# Fitting a helical minibinder to a phage protein

The surface covered by this binder was mostly helical, a run of hydrophobic side chains bordered by charged ones and flanked by loops. It belonged to a phage protein from Gammaproteobacteria, and the binder was a 70-residue miniprotein with four helices. Every structure and outcome here was computed, and none was measured.

Target sequence: MTTLALEIHNKGLMQALSQGPELLKKHVQQAVLRSVMEIARDARRNAPKAYSTLTHSIIQRMVDPLTGEVVAGVDYAQMVEEGTGPGGWPSDRTMLDWIHAKHIEPRDPTMDQQDLAFVMARSIALRGTPAQPYLKPALQSNKAKAERRINRAINAALKEMGQ

Starting binder: SEEDEAEVEALIEKMDNAPRTVENHVKELDAIQELPPEQQQRAGKVLLERLAAIGMSPKEFVAYLEKLAQ

At the outset, the binder's second helix placed Leu29, Ile32 and Gln33 against target Met120, while binder Asp30 paired with target Arg127. The following loop met target Ala50 and Tyr51, and the third and fourth helices covered target residues between Gln113 and Leu126. A script chose the substitutions, building each variant on the best design so far.

## 1. Positions 44 and 66

Arginine in place of Gly44, together with glutamine in place of Glu66, was predicted to be damaging. Gly44, in the third helix, had only grazed target Leu116. Glu66, in the fourth, had formed a salt bridge with target Arg122 and rested against Leu126.

The model could not place this variant reliably. Arginine may have crowded a spot that previously held no side chain, and neutral glutamine cannot form a salt bridge, but the two effects could not be separated. The starting design was kept.

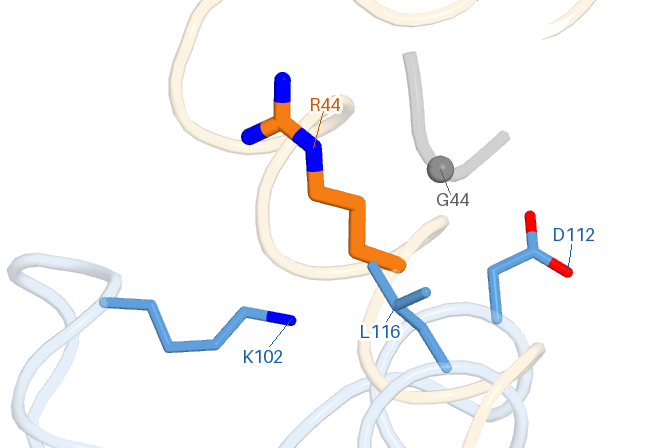
Arginine (orange) in place of binder Gly44 (gray), overlaid on the earlier pose, with target Lys102, Asp112 and Leu116 in blue. Each close-up shows one of several predicted models, with close polar atoms joined by dashes; only those that persist from model to model count as bonds in the text.

## 2. Positions 34 and 59

Methionine in place of Glu34 and arginine in place of Lys59 made binding more likely, by the model. Glu34, in the second helix, had lacked a lasting partner. Methionine lay against target Pro130 and Gln132, and its backbone hydrogen-bonded to Tyr51 and Gln132. In the fourth helix, arginine settled against target Phe118, which lysine had only brushed.

Arginine's flat, charged tip suits an aromatic ring, and methionine offers a flexible nonpolar surface, so either might have helped. Binder Asp4 and Glu7 also gained contacts with target Ala50 and Lys49, respectively. Both substitutions were carried forward.

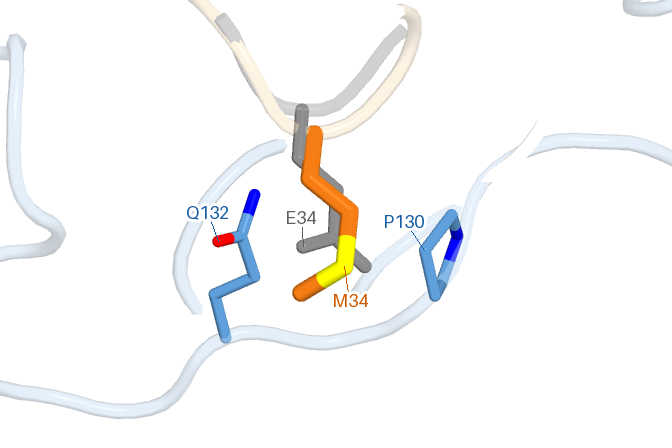
Methionine in place of binder Glu34 near target Pro130 and Gln132, with the old binder overlaid on the new pose.

## 3. Positions 7 and 34

Valine in place of Glu7, with alanine in place of Met34, was predicted to be advantageous. In the first helix, valine touched target Lys49 and Ala50 just as glutamate had. Alanine gave up methionine's packing against target Pro130 and Gln132 but kept the backbone hydrogen bonds, suggesting that a long side chain was dispensable there.

Other contacts disappeared, including binder Leu29's with target Val119, so the contacts did not readily explain the gain. This became the best design so far.

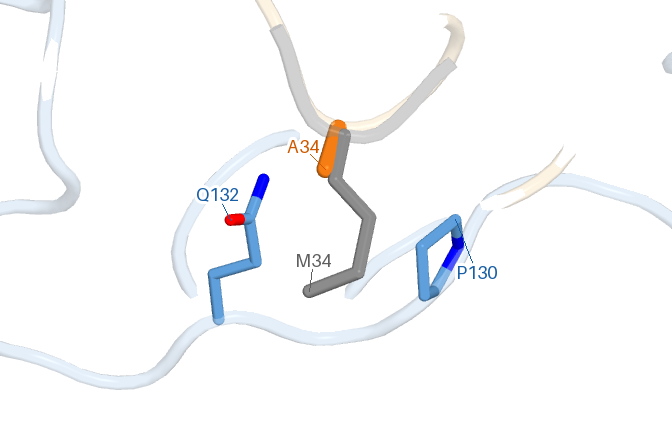
Alanine in place of binder Met34, with target Pro130 and Gln132.

## 4. Positions 7 and 36

With alanine in place of Val7 and serine in place of Pro36, the model found binding far less likely. Val7 had touched target Lys49 and Ala50, and Pro36, in the loop after the second helix, had rested on Ala50 and Tyr51. Neither replacement held a steady contact, and binder Asp4 lost its hold on target Ala50 and Ser52.

Removing nonpolar surface at both positions plausibly loosened this edge of the interface. Neither substitution was kept.

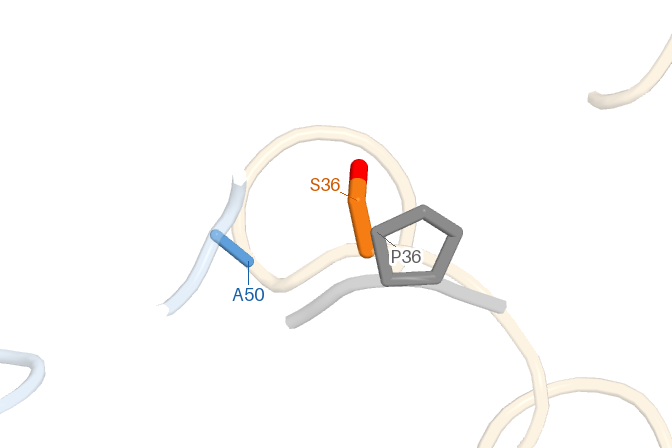
Serine in place of binder Pro36 near target Ala50, with the old binder overlaid on the new pose.

## 5. Positions 36 and 38

Isoleucine in place of Pro36 and arginine in place of Glu38 were predicted to be severely damaging together. Within the binder's loop, proline had met target Ala50 and Tyr51, while glutamate had sat close to the similarly charged target Asp97.

Reversing that charge might have removed a repulsion, yet no dependable complex emerged. Perhaps the loop could not accommodate the bulkier residues. The variant was dropped.

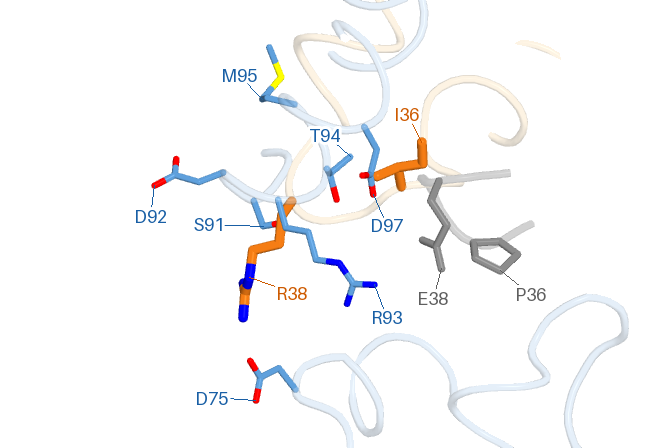
Isoleucine and arginine in place of binder Pro36 and Glu38, overlaid on the earlier pose near target Thr94, Met95 and Asp97.

## 6. Positions 29 and 65

Glutamate in place of Leu29 plus arginine in place of Leu65 left the design far less likely to bind, by the model. Leu29 had leaned on target Met120, while Leu65, in the fourth helix, had skimmed Ser123, Leu126 and Arg127.

The variant's position on the target was uncertain. Burying a charge beside methionine could be costly, as could bringing arginine near target Arg127. Both leucines stayed.

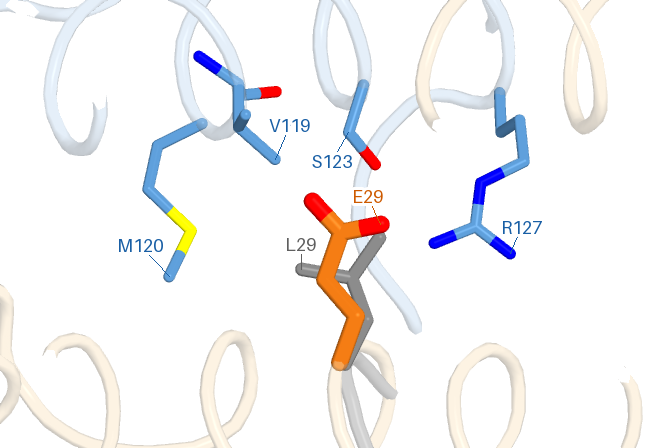
Glutamate in place of binder Leu29, overlaid on the earlier pose with target Val119, Met120, Ser123 and Arg127.

## 7. Positions 29 and 59

The prediction for alanine in place of Leu29 and histidine in place of Arg59 was heavy damage. The original residues had contacted target Met120 and Phe118, respectively, and the variant had no trustworthy bound arrangement.

Both replacements were shorter and may have failed to reach those hydrophobic partners. The best design so far was unchanged.

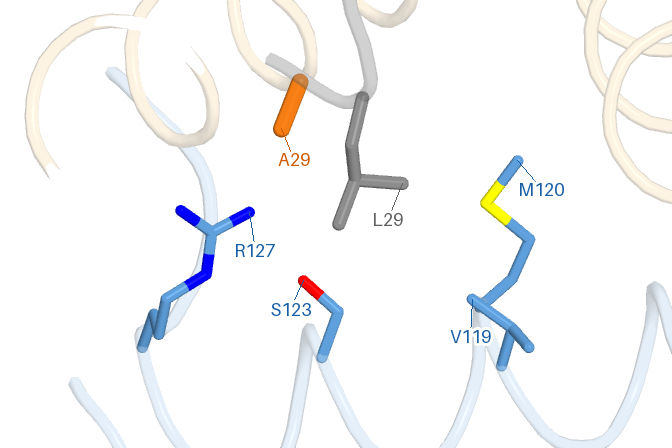
Alanine in place of binder Leu29, overlaid on the earlier pose with target Val119, Met120, Ser123 and Arg127.

## 8. Positions 29 and 38

Asparagine in place of Leu29, paired with aspartate in place of Glu38, made binding much less likely in the model. Asparagine is close to leucine in size, but its polar amide is probably a poor partner for target Met120. Aspartate retained the negative charge that had sat near target Asp97, on a shorter arm.

With no reliable complex to inspect, the cause remained open, and the pair was discarded.

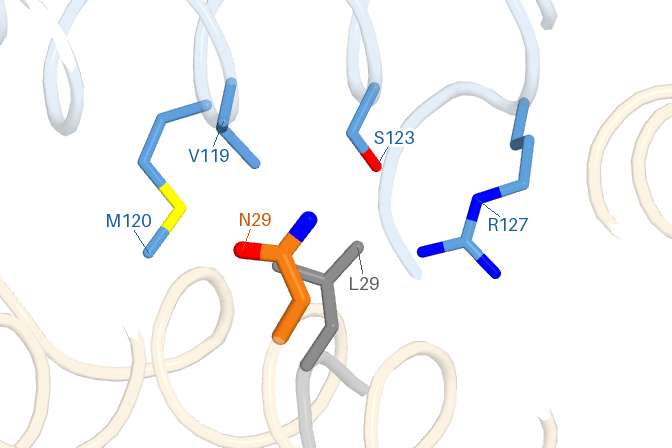
Asparagine in place of binder Leu29, overlaid on the earlier pose with target Val119, Met120, Ser123 and Arg127.

## 9. Positions 29 and 66

Methionine in place of Leu29 and phenylalanine in place of Glu66 were predicted to be highly damaging. The model settled on no convincing placement, and neither was retained.

Methionine preserved the hydrophobic character facing target Met120, so leucine's branched shape may have mattered. However, phenylalanine also removed the charge that had paired with target Arg122, which could equally account for the loss.

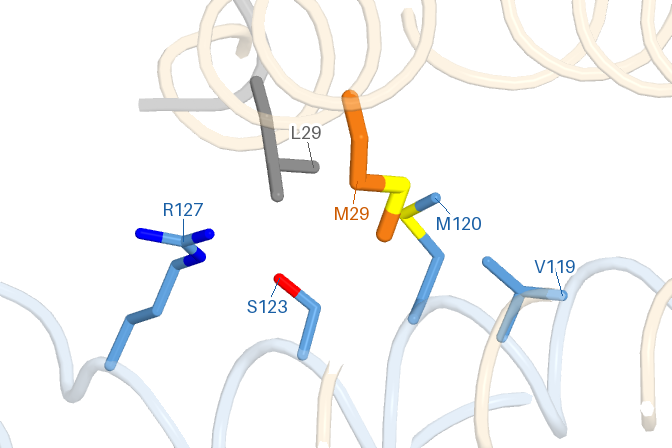
Methionine in place of binder Leu29, with target Val119, Met120, Ser123 and Arg127.

## 10. Positions 44 and 48

A variant with methionine in place of Gly44 and histidine in place of Leu48 was far less likely to bind, by the model. These positions lay a turn apart on the third helix, where glycine had grazed target Leu116 and leucine had covered Asp115 and Leu116.

No clear binding mode was found. Added bulk at one site or added polarity at the other may have spoiled the helix's close approach. The variant was set aside.

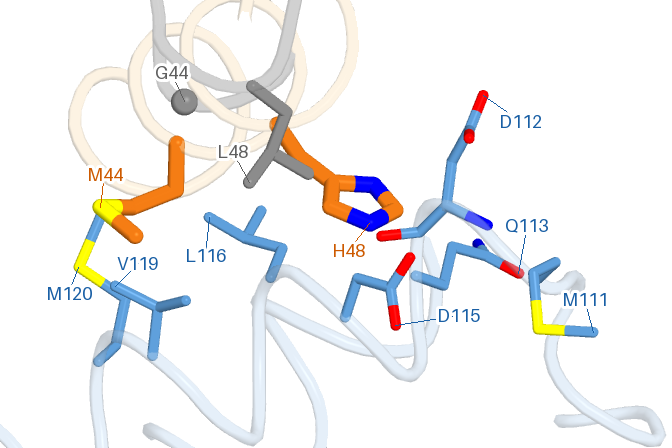
Histidine and methionine in place of binder Leu48 and Gly44, overlaid on the earlier pose near target Asp115, Leu116 and Val119.

## 11. Positions 1 and 36

Methionine in place of Ser1 and glycine in place of Pro36 were predicted to be tolerated, leaving the design about level. The binder's first residue brushed target Ser52 in either form. Glycine exchanged proline's packing against target Ala50 and Tyr51 for a hydrogen bond between its own backbone and that of Ala50.

That bond may have compensated for the missing ring, while other contacts came and went. With no clear gain, the best design so far stood.

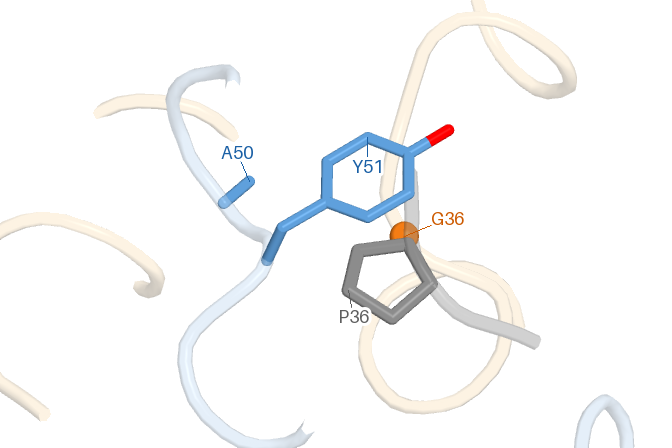
Glycine in place of binder Pro36, with target Ala50 and Tyr51.

## 12. Positions 36 and 48

Glutamine in place of Pro36, combined with tyrosine in place of Leu48, was predicted to be very damaging. Proline had fitted against target Ala50 and Tyr51, and leucine against Asp115 and Leu116.

Both replacements were larger and more polar, so either might have disrupted a close fit, although the modelled complex was too uncertain to tell. Neither went forward.

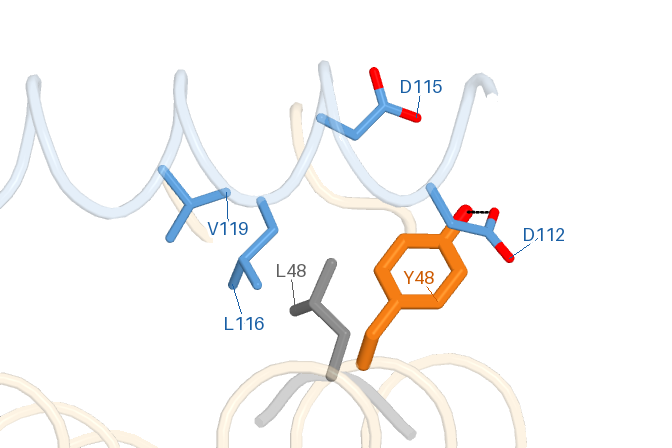
Tyrosine in place of binder Leu48, with target Asp112, Asp115, Leu116 and Val119.

## 13. Positions 4 and 36

Glutamate in place of Asp4 and tyrosine in place of Pro36 sharply lowered the modelled likelihood of binding. Asp4, in the first helix, had touched target Ala50 and hydrogen-bonded to both the backbone and side chain of Ser52. Neither new residue found a lasting partner. The binder shifted, and its Val7 lost target Lys49 and Ala50.

Glutamate's extra carbon may have misaligned the hydrogen bonds, or tyrosine may have been too large for proline's spot. The pair was rejected.

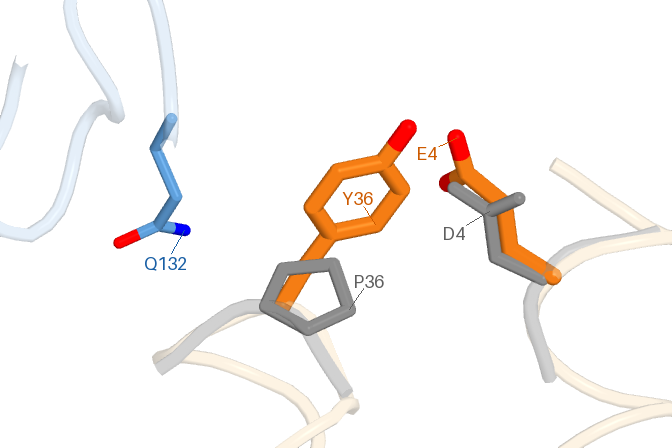
Glutamate and tyrosine in place of binder Asp4 and Pro36, with target Gln132 and the old binder overlaid on the new pose.

## 14. Positions 4 and 32

For leucine in place of Asp4 and methionine in place of Ile32, the model predicted severe damage and offered no credible complex. Leucine's side chain could not reproduce aspartate's hydrogen bonds to target Ser52. In the second helix, flexible methionine may also have fitted target Met120 less snugly than branched isoleucine. Asp4 and Ile32 remained.

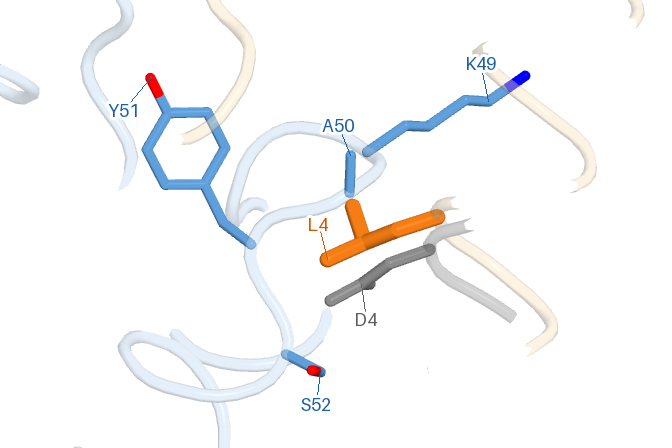
Leucine in place of binder Asp4, overlaid on the earlier pose with target Lys49, Ala50, Tyr51 and Ser52.

## 15. Positions 40 and 45

Methionine in place of Gln40, alongside histidine in place of Lys45, was predicted to be advantageous. Both lay in the third helix. Glutamine had hydrogen-bonded to target Trp98, whereas methionine nestled against Met95 and Met120. Lysine had only skimmed target Asp112, and histidine made no steady contact.

A better hydrophobic fit at position 40 was a plausible explanation, though that substitution was never tested alone. Binder Gln33 also gained contact with target Ile124 and a hydrogen bond to the backbone of Gly128, while a few contacts elsewhere lapsed. This became the best design so far.

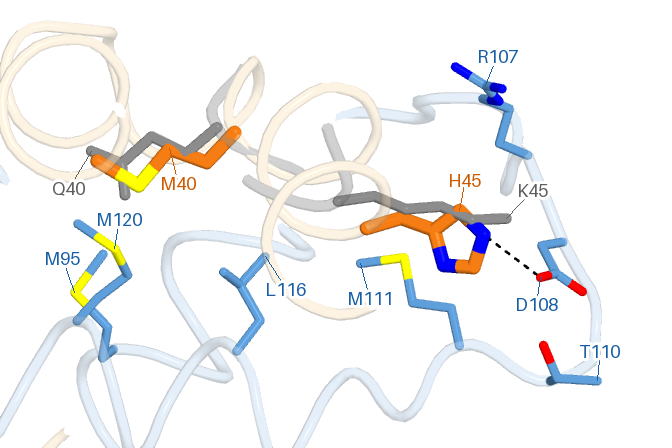
Methionine and histidine in place of binder Gln40 and Lys45, with target residues including Met95, Leu116 and Met120.

## 16. Positions 38 and 49

Tyrosine in place of Glu38 and methionine in place of Glu49 made binding far less likely, by the model. Glu38 had by now been lying against target Thr53 and Tyr76 and hydrogen-bonding to both. Glu49, in the third helix, had no regular partner on the target.

The variant could not be placed with confidence and was dropped. A bulky ring may have been unable to reproduce the carboxylate's bonds at position 38.

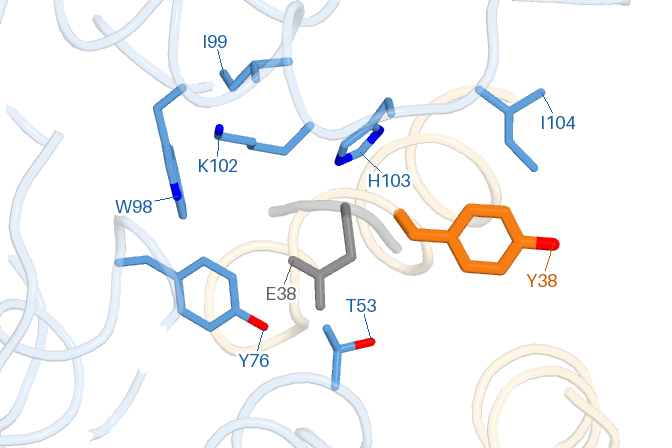
Tyrosine in place of binder Glu38, with target residues including Thr53, Tyr76 and Trp98.

## 17. Positions 38 and 49 again

Alanine in place of Glu38, with proline in place of Glu49, was predicted to be strongly damaging. Alanine's side chain could not hydrogen-bond to target Thr53 or Tyr76, and proline, lacking a backbone amide hydrogen, may have distorted the third helix. Either could explain why no dependable complex appeared, and neither was kept.

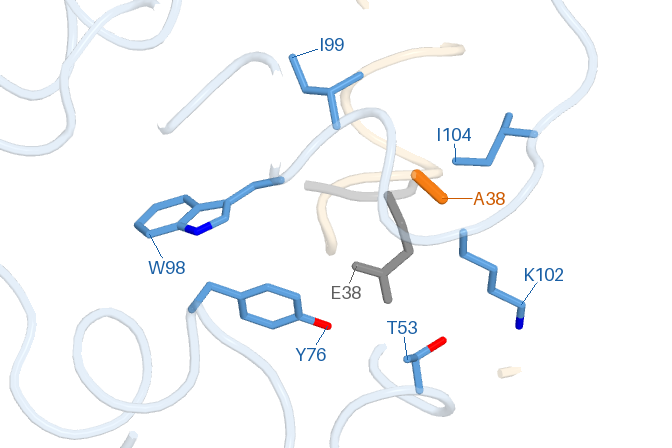
Alanine in place of binder Glu38, overlaid on the earlier pose near target Thr53, Tyr76 and Trp98.

## The resulting design

Variant 15 was the best overall, far more likely to bind than the start, by the model. It carried valine in place of Glu7, alanine in place of Glu34, methionine in place of Gln40, histidine in place of Lys45 and arginine in place of Lys59.

Final binder: SEEDEAVVEALIEKMDNAPRTVENHVKELDAIQALPPEQMQRAGHVLLERLAAIGMSPREFVAYLEKLAQ

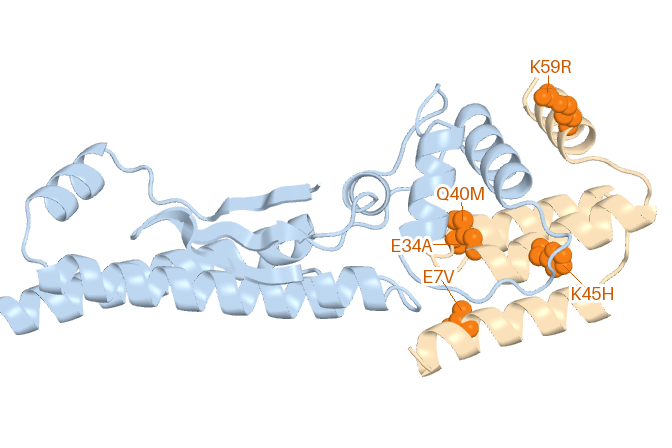
The final complex, with the target pale blue, the binder pale orange and side chains that differ from the start as orange spheres.

## What this target wants

Because substitutions came in pairs, preferences at single positions remain inferences. In the confidently modelled final interface, the predictions favored a hydrophobic centre: binder Leu29, Ile32 and Met40 around target Met120, binder Leu48 on target Leu116, and binder Phe61 and Val62 on target Val119. Binder Pro37 met target Tyr76, Met95, Trp98 and Ile99, and binder Arg59 lay against target Phe118.

Around that centre, they favored well-placed polar groups: binder Asp4 for target Ser52, Asp30 and Gln33 for target Arg127, and Glu38 for target Thr53 and Tyr76. Compact binder residues suited the target's Ala50 and Tyr51 loop, with valine at 7, alanine at 34, and proline or glycine at 36.

The predictions disfavored variants that replaced binder Asp4, Leu29, Glu38, Leu48 or Glu66, even with similar residues where those were tried. They also argued against long side chains at position 44, and against serine or bulky residues at position 36.